The target is an exonuclease domain-containing protein from Rhizobium.

Target sequence: MLRLSELAKGDFLALDIEGDGNKNQRPVEISVCEFSHGAFVREHHWLINPERPISYFASVKHGIGDRKVRSAPKFTEVKEEIANLLAGRVVVAHDMTGDLLMLGEGDPSIIEYPGRIVCTYRMAKHALPARQPVTPGVTSLSAWLGIDREMPDGLRRKTVHSSSLDAWRTGKIFVALAGKFPPDDRTQEMLCRQFSLSVKSLEAIRSKLAKRAMSASSAQIT

Starting minibinder sequence: GKKERLLKLFDKLAKLLDEDQRRVLKKIRDKLENSDGDEDELIRIFKLIIDLFDDFRADEEGDEDKKEEVYDLFYEVFEVLYEMIMEERRRRR

The predicted pose of the binder on its target:
């Protein structure tokens, strides 16, 4: 019986992924921020060649275009390192379903490696009052919670949509929001389950990735 | 033209978004309607729509078929905005 507050005070990884902006997005940038005892320890960062053009929409969003990734490794070249980092860990993500779909687009097996995945978007939606002017986006939440005052010097020069900055913010949002929920064991255990990836949701993601693979095999049919 | 096509797409989106998201879209719509087509302002509008799209995508609630309809509308909005920005760049060159 896991308590949300125990996860937030323990060891976890915060994940953020930027995609190529095409249908069935492939990753172009992945960041993982390690947290130990609820405090940021270090960042891991990968720039990835998606092996197809990055859309204008994506380049506007995160500032990564084709030129920047041309000499970056392919996903297959970094997949094992990422999988080993995630294996058995508590992982927090703000766009949990989107991030898992992007990882799985690279390799479907990688989504099975985390021990638990917690969605900070769900936490934010639950914690924010209905008439709150703050949206549940990472940048808005970070400003509202005052998190950016604690930003490490190494991350201050990143763009707003850098996956490293957003991964760090996601980890800090997790800790801050976990502290806003009622502390009783029953509520903490219920919310931990409610905000975590369920078996049903994981099965839905597996099914979507399998359907995409079938469609790719049939690409010569108009 | 393209500005009017884009406003029609916003109207379709408004019917499918929740109250909070619709409120955000209304503010963006007002910016677009009052815009003279300046490239920098069009890019700012583009970024605001991206933020709204990211919020919609991260929200896991709702019918999956309806969500796909909304995604298609957002991608159409992005394409129209891209064309408007490229036309403005060519005109100002």
């Amino acid at each position: 019986m896991l308590r949300l507050s125990e996860l937030a005070k323990g060891d976890f990884l915060a994940l953020d992924i930027e995609g190529d902006g095409n249908k069935n997005q492939r990753p172009v940038e992945i960041s993982v921020c390690e947290f130990s005892h609820g405090a940021f320890v270090r960042e891991h960062h990968w720039l990835i060649n998606p092996e197809r053009p990055i859309s204008y929409f994506a380049s506007v969003k995160h500032g990564i275009g084709d030129r920047k990734v041309r000499s970056a490794p392919k996903f297959t070249e970094v997949k094992e390192e990422i999988a080993n980092l995630l294996a058995g860990r508590v992982v927090v993500a703000h766009d949990m379903t989107g991030d898992l779909l992007m990882l799985g687009e690279g390799d479907p097996s990688i989504i099975e490696y985390p021990g638990r995945i917690v969605c900070t978007y769900r936490m934010a939606k639950h914690a924010l009052p209905a008439r709150q002017p703050v949206t549940p986006g990472v940048t808005s939440l970070s400003a509202w919670l005052g998190i950016d005052r604690e930003m490490p010097d190494g991350l201050r020069r990143k763009t707003v949509h850098s996956s490293s900055l957003d991964a760090w913010r996601t980890g800090k949002i997790f800790v801050a929001l976990a502290g806003k929920f009622p502390p009783d064991d029953r509520t903490q255990e219920m919310l931990c389950r409610q905000f975590s990836l369920s078996v049903k949701s994981l099965e839905a993601i597996r099914s979507k990735l399998a359907k995409r693979a079938m469609s790719a095999s049939s690409a010569q049919i108009t | 033209g393209k500005k009017e096509r884009l406003l029609k797409l916003f109207d379709k989106l408004a019917k499918l978004l929740d109250e909070d998201q619709r409120r955000v879209l209304k503010k963006i719509r007002d910016k677009l309607e009052n815009s003279d087509g300046d490239e920098d302002e069009l890019i700012r509008i583009f970024k605001l729509i991206i933020d709204l799209f990211d919020d919609f995508r991260a929200d896991e609630e709702g019918d999956e078929d309806k969500k796909e309809e909304v995604y298609d509308l957002f991608y159409e909005v992005f394409e129209v905005l891209y064309e408007m920005i490229m036309e403005e760049r060519r005109r100002r060159r």

All structures and binding effects here were computed, and would need confirming by experiment.

## Glu68 to Asp

Binder Glu68, in helix 4, only grazed target Lys208. The Asp variant was predicted to be about as able to bind as the starting design, which remained the current lead. Asp68 formed a salt bridge with Lys208, perhaps adding little because binder Glu64 already paired with that lysine.

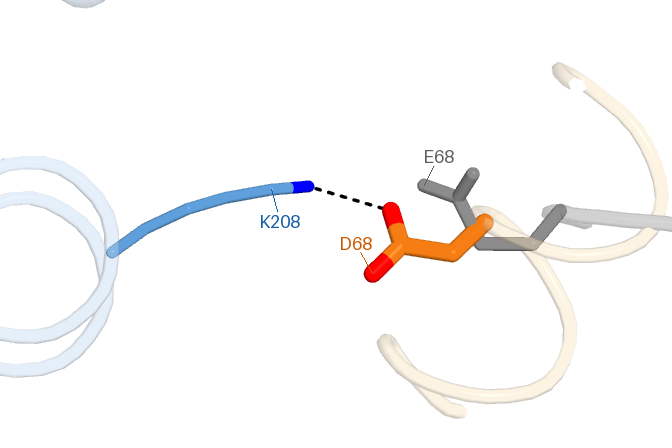
Glu68 to Asp beside target Lys208, with the old side chain gray, the new one orange and target residues blue. These views use one predicted model apiece and draw its polar contacts as dashes; the text counts only contacts that most of the models share.

## Lys67 to Arg

Binder Lys67, in helix 4, had no steady contact with the target. With Arg in place, the binder was expected to bind better, and this variant became the current lead. The pose shifted, and Arg67 formed a salt bridge with target Asp95 and lay against Thr97. Arginine's longer reach and broad charged group may have made this possible.

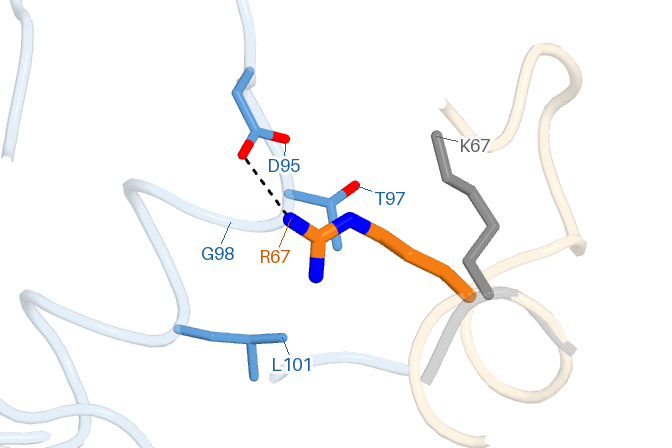
Lys67 to Arg near target Asp95, Thr97, Gly98 and Leu101, with the old binder laid onto the new pose.

## Arg93 to Gln

Arg93, the binder's last residue, made no lasting target contact. The computed outcome was no real change in binding, so the current lead stood. Gln93 also stayed clear of the target, which probably explains why losing the charge mattered little.

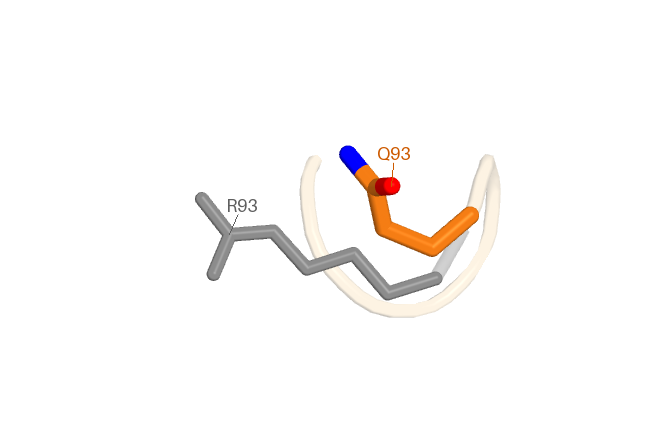
Arg93 to Gln, with no target residue close enough to draw.

## Tyr82 to Trp

Binder Tyr82, in helix 4, rested against target Tyr56. The Trp variant was modelled as a looser binder than the current lead and was dropped. Trp82 still met Tyr56, and binder Glu61 and Glu64 gained packing with target Lys200 and Lys208. These contacts did not explain the decline.

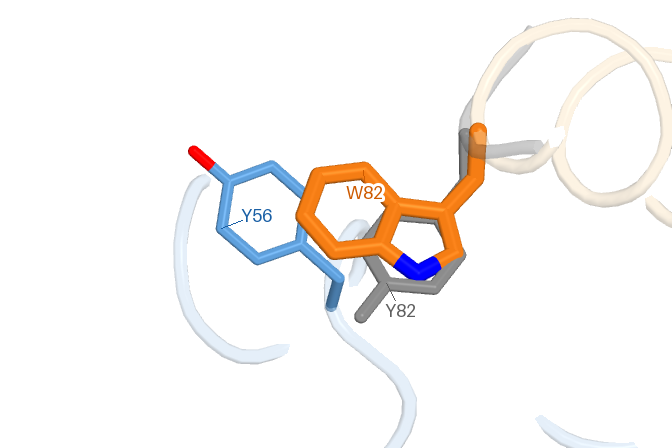
Tyr82 to Trp beside target Tyr56.

## Tyr75 to Gln

Binder Tyr75, in helix 4, lay against target Asn22, Lys23, Gln25 and Phe57, and hydrogen-bonded to Gln25. The mutation was predicted to leave the binder less able to bind, and was not kept. Gln75 held no steady contact, suggesting that the ring was needed to cover Phe57 and reach the nearby target loop.

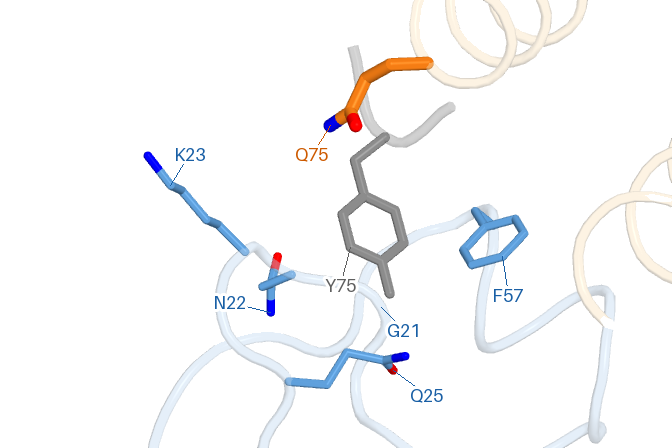
Tyr75 to Gln near target Gly21, Asn22, Lys23, Gln25 and Phe57.

## Tyr82 to Glu

Binder Tyr82, still in contact with target Tyr56, was next changed to Glu. With this mutation, predicted binding improved, and the variant became the current lead. Glu82 kept the Tyr56 contact. The pose shifted, binder Glu60 packed against target Thr97, and binder Arg23 moved away from the like-charged target Arg131. That repulsion had also vanished in the poorer Trp82 and Gln75 variants, so its relief alone was an unlikely explanation.

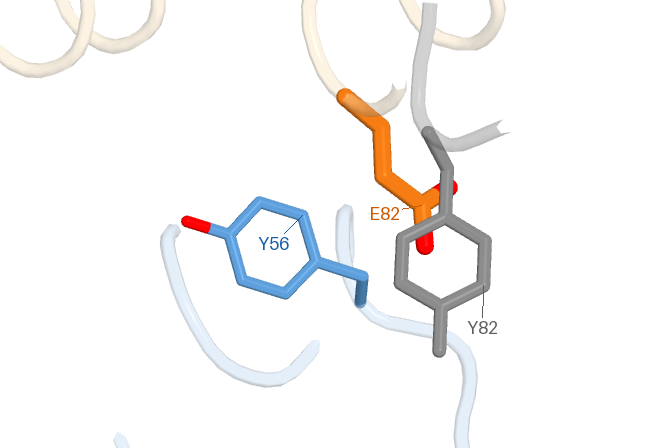
Tyr82 to Glu beside target Tyr56.

## Lys47 to Val

Binder Lys47, in helix 3, leaned on target Val60. The computed outcome of the mutation was weaker binding, and Lys47 stayed. Val47 lost the contact, the pose shifted, and binder Asp55 lost its hydrogen bonds and packing with target Tyr121. Lysine's long hydrocarbon stem probably spanned a gap that valine could not.

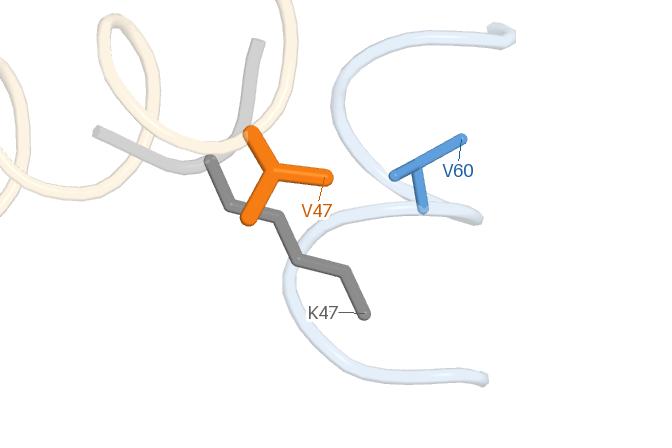
Lys47 to Val near target Val60.

## Asp59 to Gly and Glu82 to Met

Binder Asp59, at the end of helix 3, touched target Tyr121 and formed a salt bridge with Lys125, while binder Glu82 touched target Tyr56. The double variant was modelled as a far looser binder than the current lead and was dropped. Gly59 lost the salt bridge and only brushed Tyr121, whereas Met82 still met Tyr56. Losing the acid was a plausible cause, but neither mutation was tested alone.

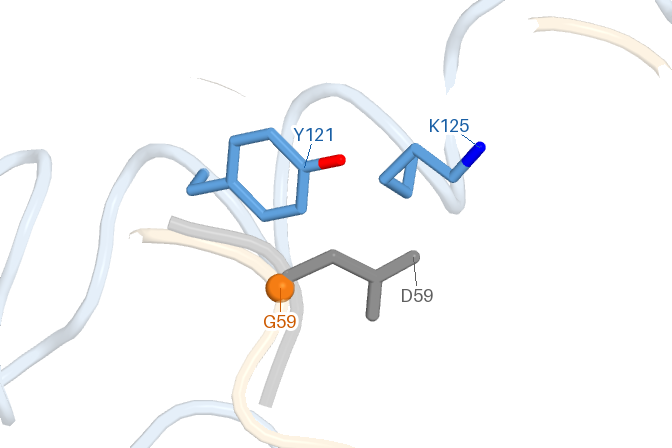
Asp59 to Gly near target Tyr121 and Lys125.

## Glu82 to Ile

Binder Glu82 sat against target Tyr56. The Ile variant was predicted to be less able to bind, so Glu82 remained. Ile82 also touched Tyr56, but the pose shifted, parting binder Lys47 from target Val60 and breaking the hydrogen bonds from binder Asp55 to target Tyr121. Position 82 may have mattered more through the overall pose than through its own contact.

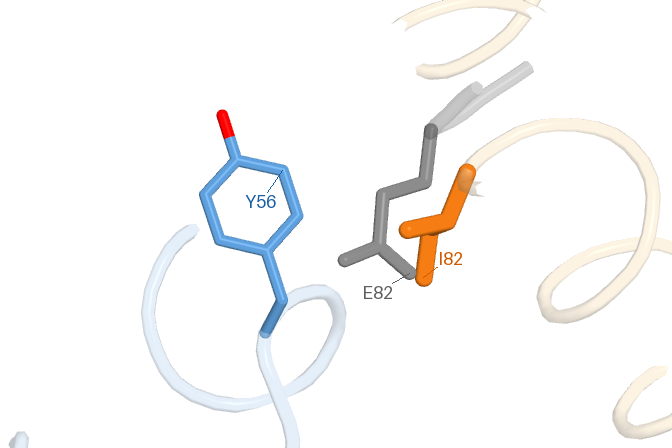
Glu82 to Ile beside target Tyr56.

## Phe46 to Asp

Binder Phe46, in helix 3, covered target Tyr56, Phe57 and Val60. With Asp in place, the binder was expected to bind worse, and the current lead was unchanged. Asp46 scarcely reached those residues. A short, charged side chain probably suited this hydrophobic patch poorly, and a new salt bridge between binder Asp72 and target Lys23 did not compensate.

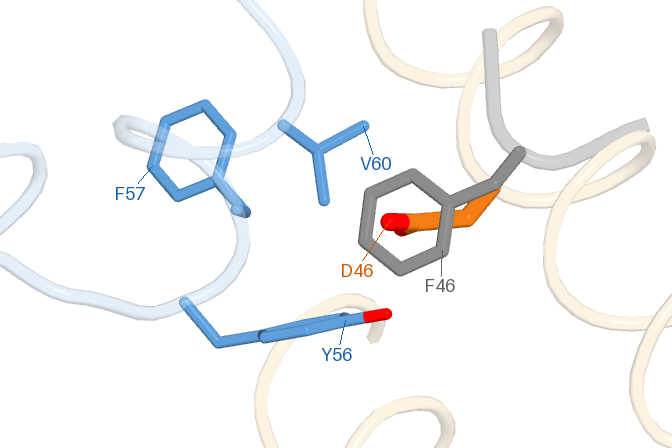
Phe46 to Asp near target Tyr56, Phe57 and Val60.

## Arg57 to Lys and Phe78 to Gly

Binder Arg57, in helix 3, formed a salt bridge with target Asp95 and lay near the like-charged Lys61. Binder Phe78, in helix 4, packed against target Phe57. The computed outcome was weaker binding, and neither mutation was kept. In a shifted pose, Lys57 touched Asp95 without a salt bridge and made a backbone hydrogen bond to target Tyr121, while Gly78 hardly met Phe57. Losing the salt bridge, the ring or both could have been responsible.

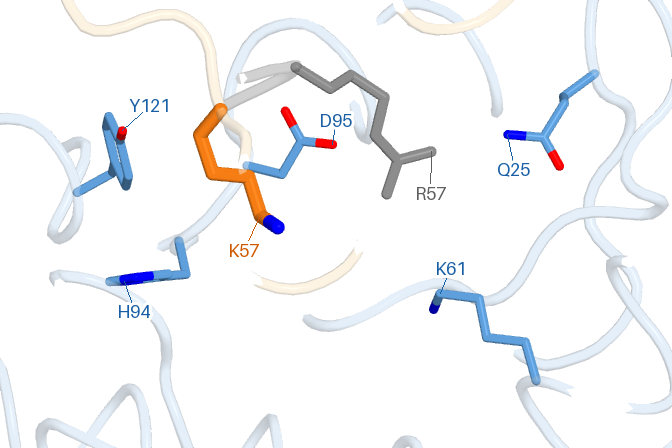
Arg57 to Lys near target Gln25, Lys61, His94, Asp95 and Tyr121.

## Glu60 to Ser and Glu82 to Asp

Binder Glu60, in the loop between helices 3 and 4, hydrogen-bonded to the side chain and backbone of target Thr97 and formed a salt bridge with Arg122. Binder Glu82 touched target Tyr56. The variant was modelled as a much looser binder than the current lead and was discarded. Ser60 merely rested on Thr97, while Asp82 still met Tyr56. The lost polar bonds were the likelier cause, though a cost from Asp82 could not be excluded.

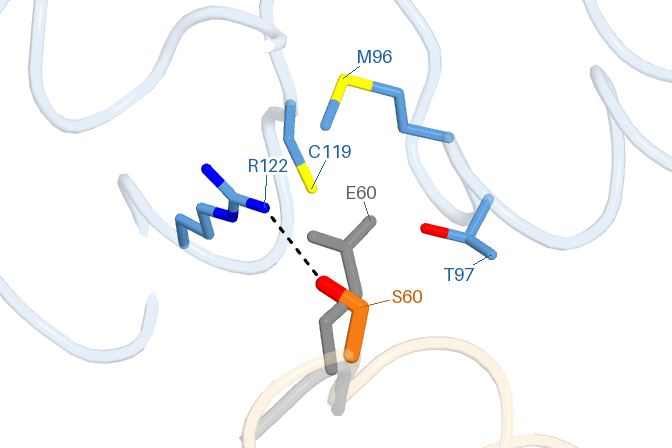
Glu60 to Ser near target Met96, Thr97, Cys119 and Arg122.

## Arg89 to Phe

Binder Arg89, late in helix 4, just brushed target Tyr56. The Phe variant was predicted to be less able to bind and was not kept. Phe89 found no steady partner. The pose shifted, and binder Asp55 lost packing and a hydrogen bond with target Tyr121, which may have accounted for the decline.

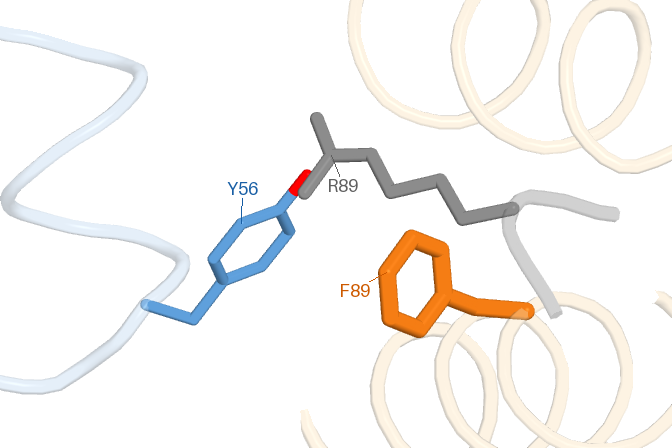
Arg89 to Phe near target Tyr56.

## Asp54 to Tyr and Tyr75 to Phe

Binder Asp54, in helix 3, formed a salt bridge with target Lys61, and binder Tyr75 lay against target Phe57. With both mutations in place, the binder was expected to bind far worse, and the current lead stood. Tyr54 packed against Phe57 and Lys61, and Phe75 against Gln25 and Phe57. However, the salt bridge was gone, and the shifted pose separated binder Asp55 from target Tyr121 and put binder Asp59 near the like-charged target Asp95. These changes probably outweighed the new packing, though the mutations' effects could not be separated.

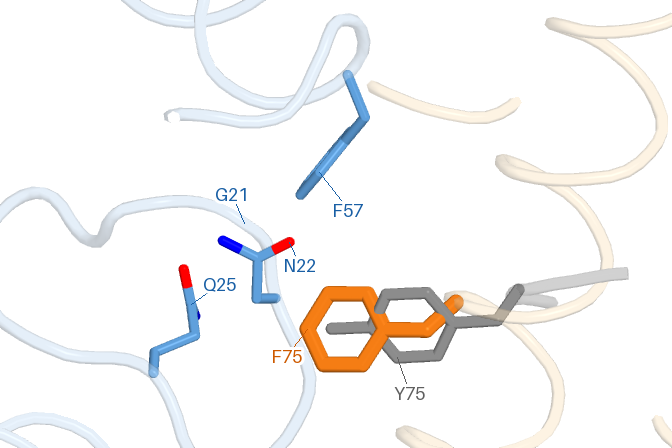
Tyr75 to Phe near target Gly21, Asn22, Gln25 and Phe57.

## Ile43 to Leu and Phe46 to Met

In the binder's helix 3, Ile43 grazed target Tyr56, while Phe46 covered Tyr56, Phe57 and Val60. The computed outcome was a gain in binding, and this variant became the current lead. Met46 kept the same partners, and Leu43 lightly touched Tyr56 and Val60. Flexible, nonpolar methionine may have fitted the patch more closely, but the contacts changed little and neither mutation could be credited alone.

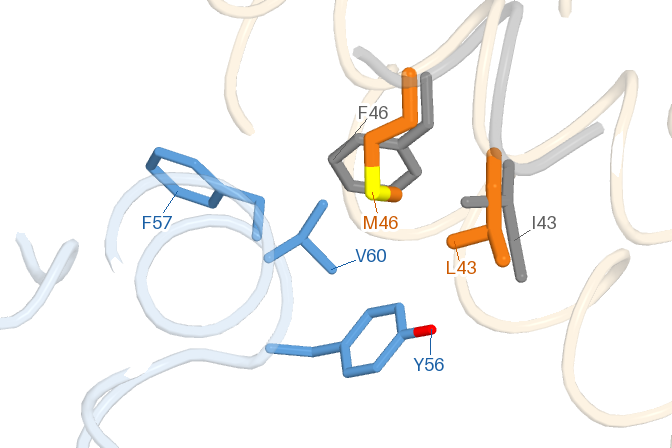
Phe46 to Met and Ile43 to Leu near target Tyr56, Phe57 and Val60.

## Ile85 to Gln

Binder Ile85, in helix 4, made only glancing contact with target Tyr56. The Gln variant was modelled as a looser binder than the current lead and was dropped. Gln85 packed against Tyr56 and hydrogen-bonded to it, but binder Met86 lost its contact with that ring. The new bond may have been worth less than the lost nonpolar packing.

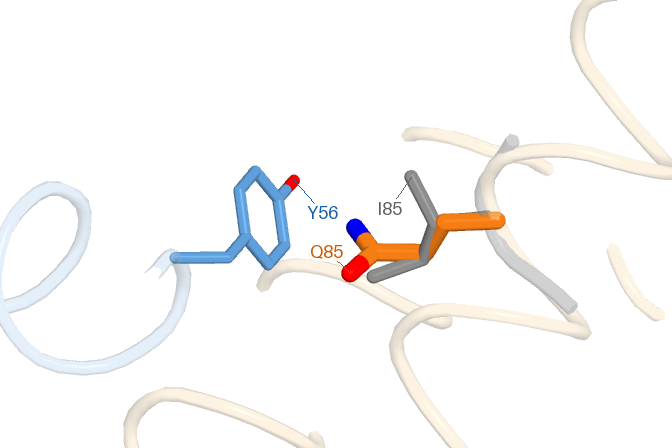
Ile85 to Gln beside target Tyr56.

## What the predictions favor

The best design carried Ile43 to Leu, Phe46 to Met, Lys67 to Arg and Tyr82 to Glu. It was predicted to bind far better than the starting design, with a confidently modelled interface.

Final sequence: GKKERLLKLFDKLAKLLDEDQRRVLKKIRDKLENSDGDEDELLRIMKLIIDLFDDFRADEEGDEDKREEVYDLFYEVFEVLEEMIMEERRRRR

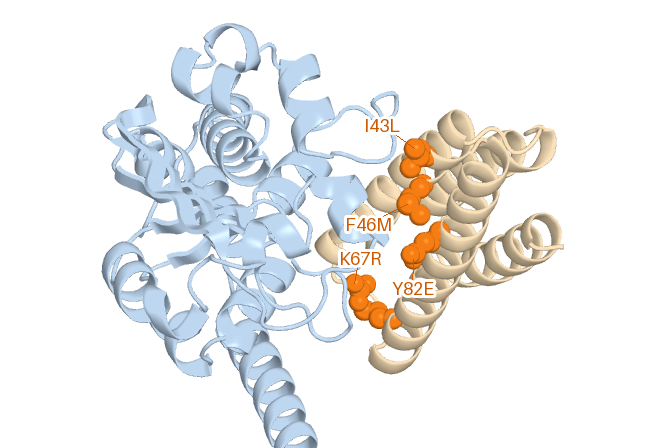
The final complex, with the target pale blue, the binder pale orange and side chains that differ from the start as orange spheres.

The predictions favored nonpolar cover for target Tyr56, Phe57 and Val60. In the final binder this came from Met46, Ile50, Phe53, Tyr75, Phe78, Met86 and the long stem of Lys47. At the edge of this patch, binder Arg89 hydrogen-bonded to Tyr56, and Glu did best of the residues tried at binder position 82.

They also favored matching the target's charges. Binder Asp54, Asp59, Glu60 and Glu64 paired with target Lys61, Lys125, Arg122 and Lys208 respectively, and binder Arg57 with target Asp95. Hydrogen bonds joined binder Glu60 to target Thr97 and binder Asp55 to target Tyr121. Arg was preferred to Lys at binder position 67, although its salt bridge did not persist in the final model.

The predictions argued against a short acid at binder position 46, a short side chain at 47, losing the ring at 75, and adding hydrophobic residues at 82 or 89. Removing the acids at 54, 59 or 60 looked especially risky, though each was changed only alongside another mutation. Poses that loosened binder Asp55 from target Tyr121 repeatedly fared worse, even when new contacts formed elsewhere.